# Reading the interface between a minibinder and an anti-sigma factor antagonist

The target was an anti-sigma factor antagonist from Geodermatophilaceae, or possibly one domain of it: MVVEEIPSAAAPAGGDVLDVREHREGDVCTLTLSGELTEAARRPLVRALTDALLEVSTLRRVELLLGDVTFMNSAGMAVLVQLQKMATPRGVEIVLVRPRAVVARPLQLSGLWHRFTVTEEPGT

The starting design was an 87-residue minibinder: MSRIEEILEAFRTGRGTSLLARFIQDAVEGNEDGAEDAFEVMKRIYGKERARERLEEIREILLIAYEDEPESKRALEKIFDRLFRMV

The predicted pose of the binder on its target:
């Protein structure tokens, strides 16, 4: 019997632990997020929102589908606030869809929950 | 074929990165010449006045977007200073 006792610790893949899928329809941009909302999420989310704001002249709403987000820290919360800060001057609403406790609880505890529109269903 | 003509051809055929996405990527990475080339193509396609208005909109969004990334923010400020002096 051969025993493999110590797996080597592989270096993790870079800081790319959040998957972002984008869909645009009409005046709504939907960003489906899965994984972790941390500082590493800033760059892909900021870029996706930047592109939508500049490419969709009729953009009214960005829906963040959060049902598959498994972790959020204070940096991730700051990223959500940053997205809102980018969108609000252009009249675009950031909507949180199906945030689980890992997202909702930190927002509630920080006093930021009331700043966001939250729904359980994507818009039409 | 010049760099400008290459960018214009990619736009016309729908191949590769969109003109806006190319500008943003070059600007954030500090590629001043690439950003300038993309902006020159924007001026050809949309006209000088509309391209300037677009540049102002892009600047407002990007400076907020990258306000917490000092290297990117500095690169953006430098590129926008350069491009607005040219318009």
């Amino acid at each position: 019997m051969v025993v493999e006792e110590i797996p080597s610790a592989a270096a993790p893949a870079g800081g790319d632990v959040l998957d972002v899928r984008e869909h645009r329809e009409g005046d709504v941009c939907t960003l489906t997020l899965s994984g972790e909302l941390t500082e590493a999420a800033r760059r892909p989310l900021v870029r996706a929102l930047t592109d939508a704001l500049l490419e969709v002249s009729t953009l009214r709403r960005v829906e963040l589908l959060l049902g598959d987000v498994t972790f959020m820290n204070s940096a991730g919360m700051a990223v959500l606030v940053q997205l809102q800060k980018m969108a609000t001057p252009r009249g675009v609403e950031i909507v949180l869809v199906r945030p689980r406790a890992v997202v909702a609880r930190p927002l509630q505890l920080s006093g930021l929950w009331h700043r966001f529109t939250v729904t359980e269903e994507p818009g039409t | 074929m010049s760099r400008i003509e290459e960018i214009l051809e990619a736009f016309r055929t729908g191949r590769g990165t969109s003109l806006l996405a190319r500008f943003i990527q070059d600007a954030v990475e500090g590629n001043e010449d690439g950003a300038e080339d993309a902006f020159e193509v924007m001026k050809r396609i949309y006209g000088k006045e509309r391209a300037r208005e677009r540049l102002e909109e892009i600047r407002e969004i990007l400076l907020i977007a990258y306000e917490d990334e000092p290297e990117s923010k500095r690169a953006l400020e430098k590129i926008f200073d350069r491009l607005f002096r040219m318009v």

Every structure and outcome described here was computed, and none was measured in an experiment.

The site lay mostly on two helical stretches of the target. One ran from Glu39 to Glu55, with Val46, Thr50, Leu53 and Leu54 set among charged side chains. The other carried Gln82, Lys85 and Met86 and led into a loop holding Pro89 and Arg90. The binder faced this surface with helix 2, helix 4 and the loop after helix 4.

Each variant carried a change to the parent sequence, meaning the best design up to that point, and was ranked against it for predicted binding.

## A65K

Binder Ala65, in helix 4, rested against the target's Met86. With lysine in its place, the variant ranked worse than the parent sequence and could not be placed reliably on the target. A long, charged side chain was probably hard to accommodate where a methyl group had met a nonpolar neighbor.

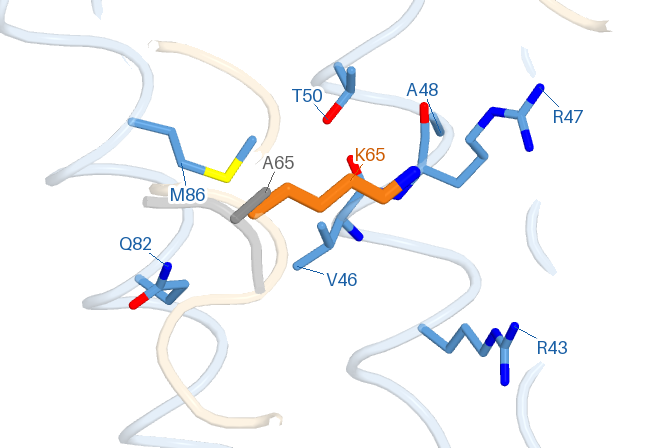
A65K laid onto the parent's pose near target Val46, Thr50, Gln82 and Met86, with the old side chain in gray, the new one in orange and target residues in blue. In every panel, a dashed line is a polar contact in that particular model; a bond that most other predictions lack is treated as absent in the text.

## E69Y

In the loop after helix 4, the binder's Glu69 only grazed target Arg42. Changing it to tyrosine gave a variant that ranked worse, with an uncertain binding position. Opposite charges attract without close contact, so the glutamate may have contributed more than its light touch suggested.

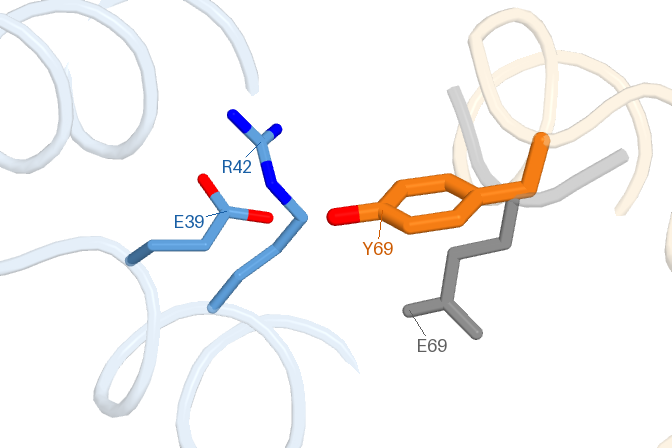
E69Y overlaid on the parent's pose, with target Glu39 and Arg42.

## R54M

Arg54 of binder helix 4 lay against the target's Leu54 and hydrogen bonded to its backbone. Methionine here ranked far worse, and no dependable model of the complex emerged. Methionine can offer nonpolar contact, but its side chain has neither a charge nor a hydrogen bond donor, which suggests that the arginine's polar tip mattered.

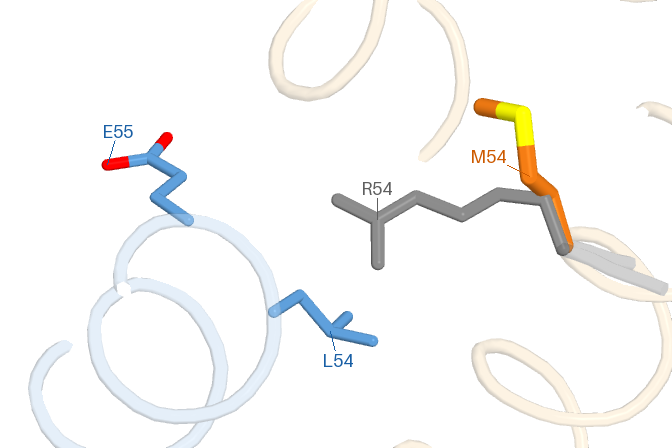
R54M superimposed on the parent's pose, beside target Leu54 and Glu55.

## I64K

Further along helix 4, Ile64 nestled against target Lys85 and Met86 while its backbone hydrogen bonded to Gln82. The lysine variant ranked far worse. Its placement was too uncertain to read contacts from, but the change likely removed a close nonpolar fit while bringing a positive charge near the target's Lys85.

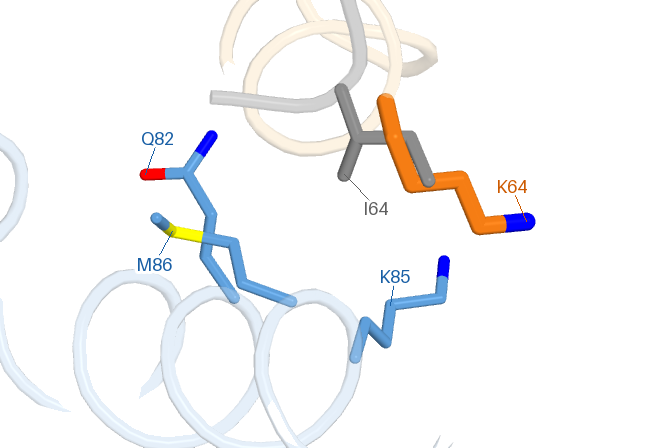
I64K with target Gln82, Lys85 and Met86.

## L62S

Leu62, also in binder helix 4, made only glancing contact with target Thr50. Replacing it with serine left the design ranking far worse and without a well-defined position on the target. So slight a contact does not explain the result. The leucine may have supported the binder's own core, a job poorly suited to a small polar residue.

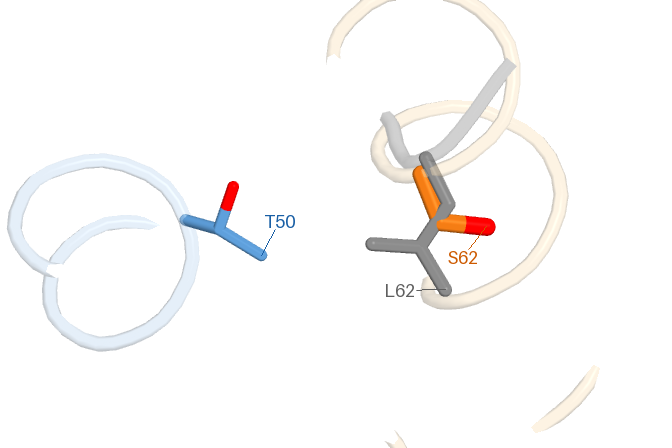
L62S next to target Thr50.

## Y66Q

At the end of helix 4, binder Tyr66 leaned on target Val46. Glutamine in this position ranked worse, and the arrangement of the two proteins became doubtful. An aromatic ring gives valine a broad surface to meet, which a flexible amide probably could not supply.

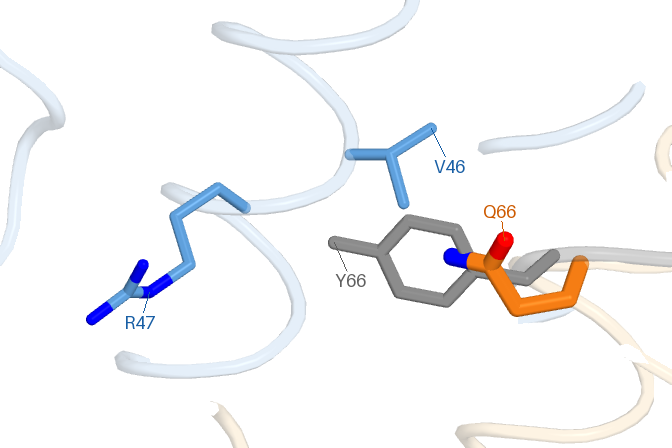
Y66Q alongside target Val46 and Arg47.

## E67H

The binder's loop residue Glu67 lay along target Lys85 and formed a salt bridge with it. When it became histidine, the variant ranked worse. His67 held no lasting contact with the target, although binder Ile24 picked up one with Thr50. Histidine is mostly uncharged at neutral pH, so losing the charge pair was the likely cost.

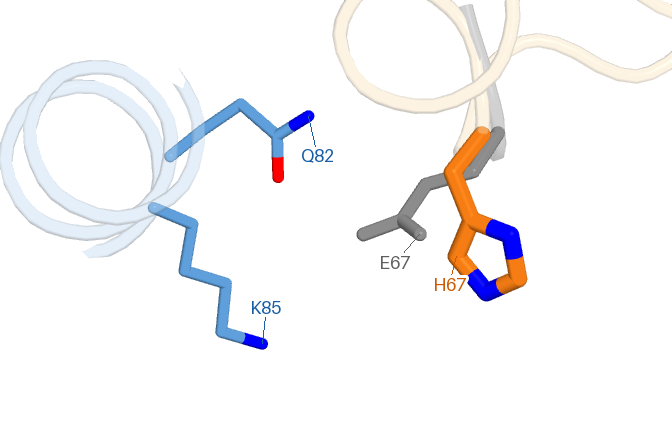
E67H with target Gln82 and Lys85.

## E60I

Glu60 in binder helix 4, which formed a salt bridge with target Arg90, was changed to isoleucine. This variant ranked worse. Ile60 merely brushed target Pro89, and the neighboring binder Ile61 lost its contact with Arg90. The glutamate may have both balanced the arginine's charge and held it against the helix.

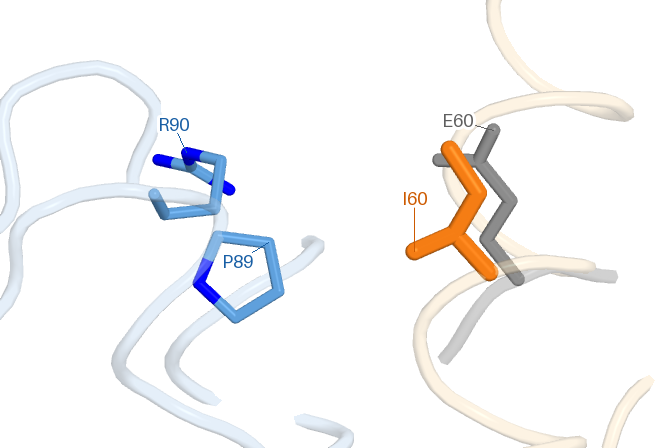
E60I near target Pro89 and Arg90.

## I64A

This change put alanine in place of binder Ile64, the residue that touched target Lys85 and Met86 and bonded to Gln82 through its backbone. It ranked far worse, yielding no trustworthy placement. Alanine adds no charge and suits helices, so the simplest reading of both I64A and I64K was that the site needed isoleucine's nonpolar shape.

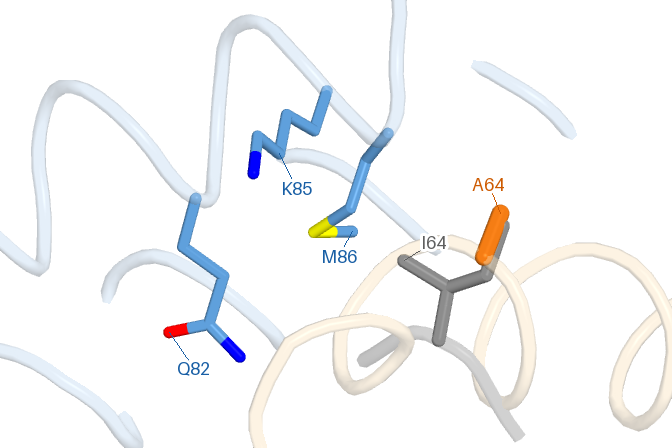
I64A facing target Gln82, Lys85 and Met86.

## I24V

On helix 2, binder Ile24 sat against target Arg47. Trimmed by one carbon to valine, it gave a variant that ranked better and became the parent sequence.

Val24 touched both Arg47 and Thr50 of the target. Elsewhere, binder Ser18 gained a hydrogen bond to target Glu55, while binder Arg54 stopped resting against target Leu54. The smaller side chain may have let helix 2 settle more comfortably while keeping a branched, nonpolar surface.

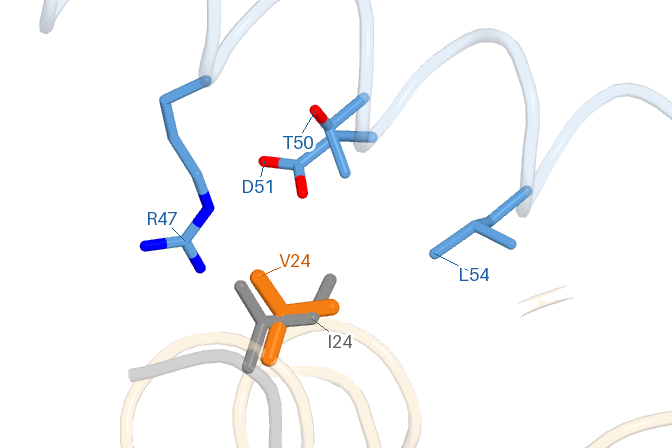
I24V among target Arg47, Thr50, Asp51 and Leu54.

## A75E

Ala75 lay in binder helix 5 and had no persistent contact with the target. Adding a glutamate here to the I24V parent sequence produced a variant that ranked far better, and both changes were carried forward.

Glu75 did not engage the target either, but the interface shifted. In binder helix 2, Leu20 now met target Asp51, Gln25 met Arg47, and the backbone of Val28 hydrogen bonded to Arg43. Hydrogen bonds were lost from binder Ser18 to target Glu55, from binder Ala21 to target Arg47, and from binder Arg54 to target Leu54.

The contacts do not reveal how a remote change did this. It may have altered how the binder's helices sat together, or added long-range attraction to the site's arginines and lysine.

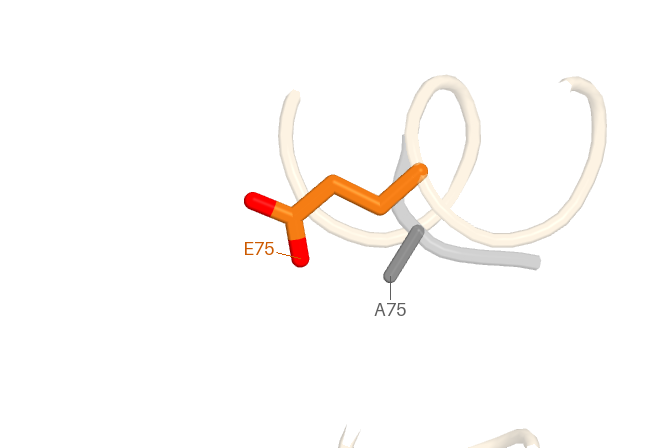
A75E with the previous binder laid onto the new pose, and no target residue near enough to draw.

## A65G

In the updated parent sequence, binder Ala65 touched target Val46 and Met86, and its backbone hydrogen bonded to Arg42. Glycine in its place ranked far worse.

The backbone bond survived, but the nonpolar contacts vanished. Binder Leu20 also came away from target Asp51, Leu54 and Glu55, although binder Ser18, Arg54 and Ile58 gained contacts in that area. Taken with A65K, this suggested a space sized for a methyl group. Glycine's flexibility may also have loosened the helix.

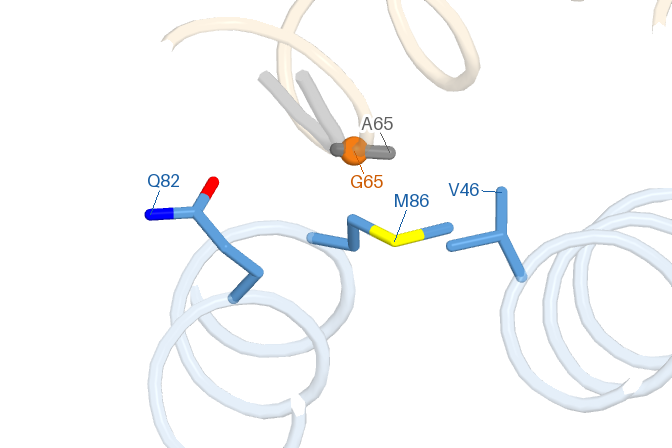
A65G with target Val46, Gln82 and Met86.

## I64L

Binder Ile64, still lying against target Lys85 and Met86, was exchanged for its isomer leucine. The result ranked far worse than the parent sequence.

Leu64 kept the backbone hydrogen bond to target Gln82 but lost the contacts with Lys85 and Met86. Other contacts rearranged, and the losses included binder Val28's bond to target Arg43 and binder Arg54's salt bridge with target Glu55. Since lysine, alanine and leucine all fell well short, the fit seemed to depend on isoleucine's particular branching as well as its size and greasiness.

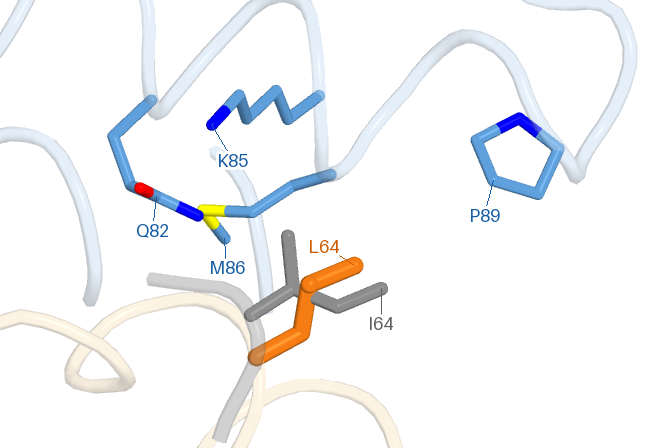
I64L beside target Gln82, Lys85, Met86 and Pro89.

## D68Q

From the binder's loop, Asp68 formed a salt bridge with target Arg42 and touched Gln82. The glutamine variant ranked far worse. Gln68 had only a faint contact with Gln82 and no bridge to Arg42, and binder Arg54 lost its own bridge to target Glu55. A longer, neutral side chain apparently could not anchor the loop as the short acid had.

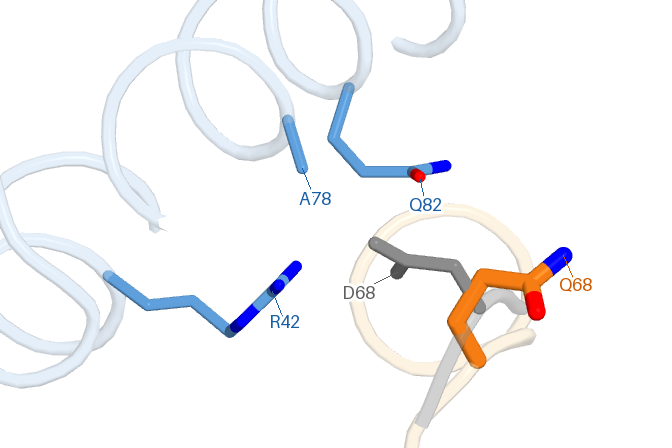
D68Q near target Arg42, Ala78 and Gln82.

## V28S

Val28 in binder helix 2 rested on target Arg43 and hydrogen bonded to it through the backbone. With serine there, the design ranked about the same, so the parent sequence stayed as it was.

Ser28 kept only the hydrogen bond. Binder Ala21 replaced Gln25 against target Arg47, and binder Tyr66 lost touch with target Val46. The useful interaction at position 28 was probably the backbone one, which does not require valine.

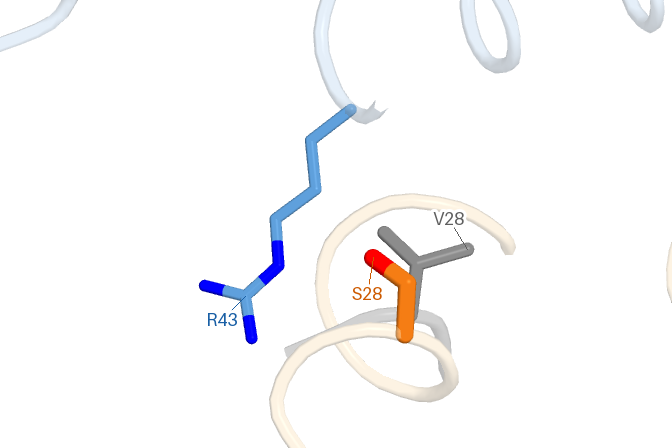
V28S next to target Arg43.

## L20H

Earlier in helix 2, binder Leu20 contacted target Asp51, Leu54 and Glu55. A change to histidine ranked roughly level with the parent sequence and was not kept.

His20 gave up Asp51, retained Leu54 and Glu55, and added a hydrogen bond to Glu55. Binder Ala21 and Ile58 gained contacts, while binder Arg54 lost its salt bridge to target Glu55. On this partly polar patch, the gains and losses plausibly cancelled.

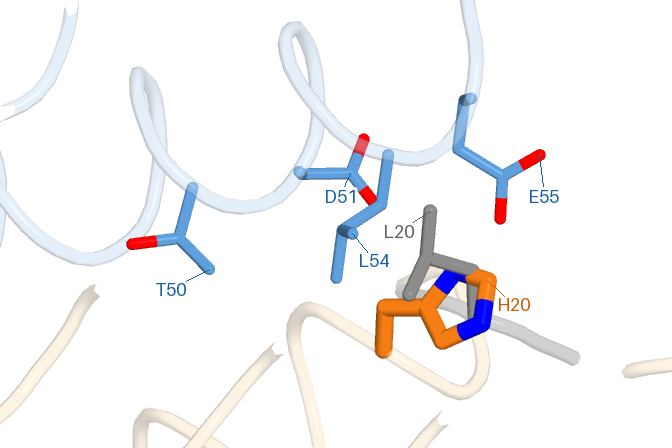
L20H with target Thr50, Asp51, Leu54 and Glu55.

## I58L

Ile58 of binder helix 4 just skimmed target Leu54. Swapping it for leucine made no real difference to the ranking, and isoleucine stayed. Leu58 met target Leu54 more fully, and binder Ala21 gained contact with target Arg47. This position seemed to have room for either isomer, and the added contact brought no evident benefit.

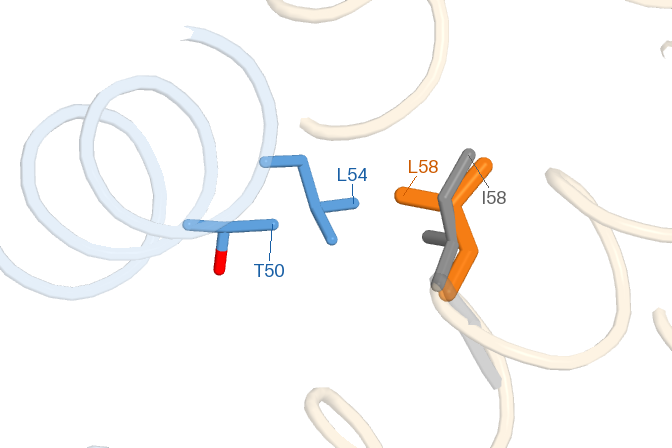
I58L alongside target Thr50 and Leu54.

## E67V

By now, binder Glu67 touched and hydrogen bonded to target Gln82 as well as pairing with Lys85. Valine at this loop position ranked far worse, leaving the complex poorly defined. Its side chain can form neither the hydrogen bond nor the salt bridge. As with histidine, the missing carboxylate was the likely cause.

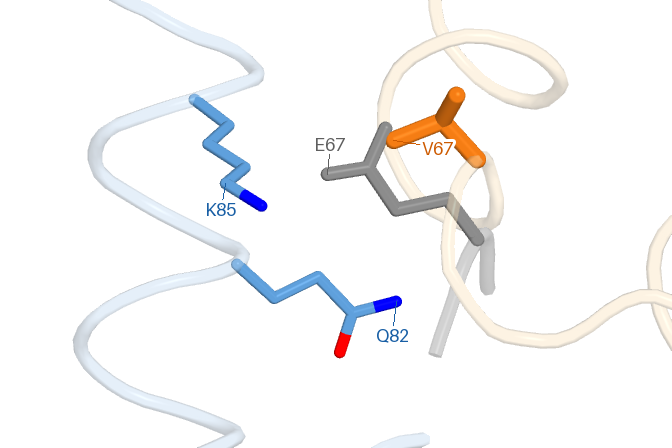
E67V facing target Gln82 and Lys85.

## Y66S

Binder Tyr66, which now lay against target Arg42 and Val46, was reduced to serine. The variant ranked far worse, and where it would sit was unclear. Serine has a hydroxyl group but, like the glutamine tried earlier, no ring, which pointed to the aromatic bulk as the important feature.

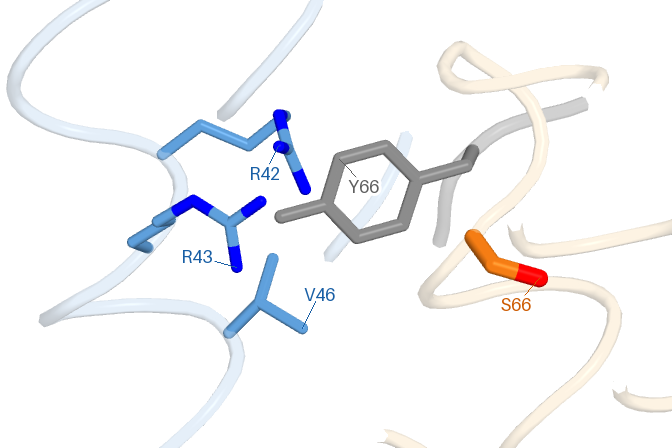
Y66S with target Arg42, Arg43 and Val46.

## The final design: I24V+A75E

The best design overall carried I24V+A75E: MSRIEEILEAFRTGRGTSLLARFVQDAVEGNEDGAEDAFEVMKRIYGKERARERLEEIREILLIAYEDEPESKRELEKIFDRLFRMV

It ranked far better than the starting design, and its interface was predicted with confidence.

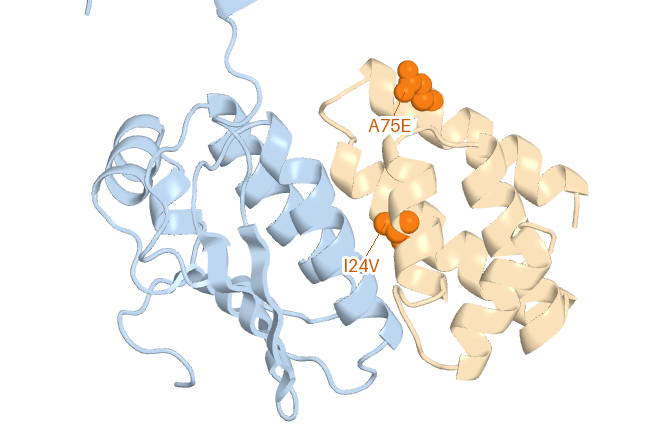
The whole final complex, with the target in pale blue, the binder in pale orange and the side chains changed by I24V+A75E as orange spheres.

## What this target wants from a binder

The predictions favored a closely fitted nonpolar face on helix 4. Binder Ile61, which was never varied, reached from target Thr50, Leu53 and Leu54 across to Met86 and Arg90. Beside it, the preferred residues were isoleucine at 64 against target Lys85 and Met86, alanine at 65 against Val46 and Met86, and an aromatic tyrosine at 66 against Arg42 and Val46.

Around that face, the models favored complementary charges: binder Glu67 for target Lys85, binder Asp68 and Glu69 for target Arg42, and binder Arg54 for target Glu55. Binder Glu60, paired with target Arg90 at the start, was also preferred to isoleucine.

Helix 2 appeared more forgiving. Valine was favored over isoleucine at 24, while histidine at 20 and serine at 28 were tolerated, as was leucine at 58 on helix 4. Binder positions with little or no target contact counted too, with leucine favored at 62 and glutamate at 75.

The predictions argued against removing the charges around the interface, stripping the ring from position 66, enlarging or shrinking the alanine at 65, and replacing the isoleucine at 64, even with something as similar as leucine.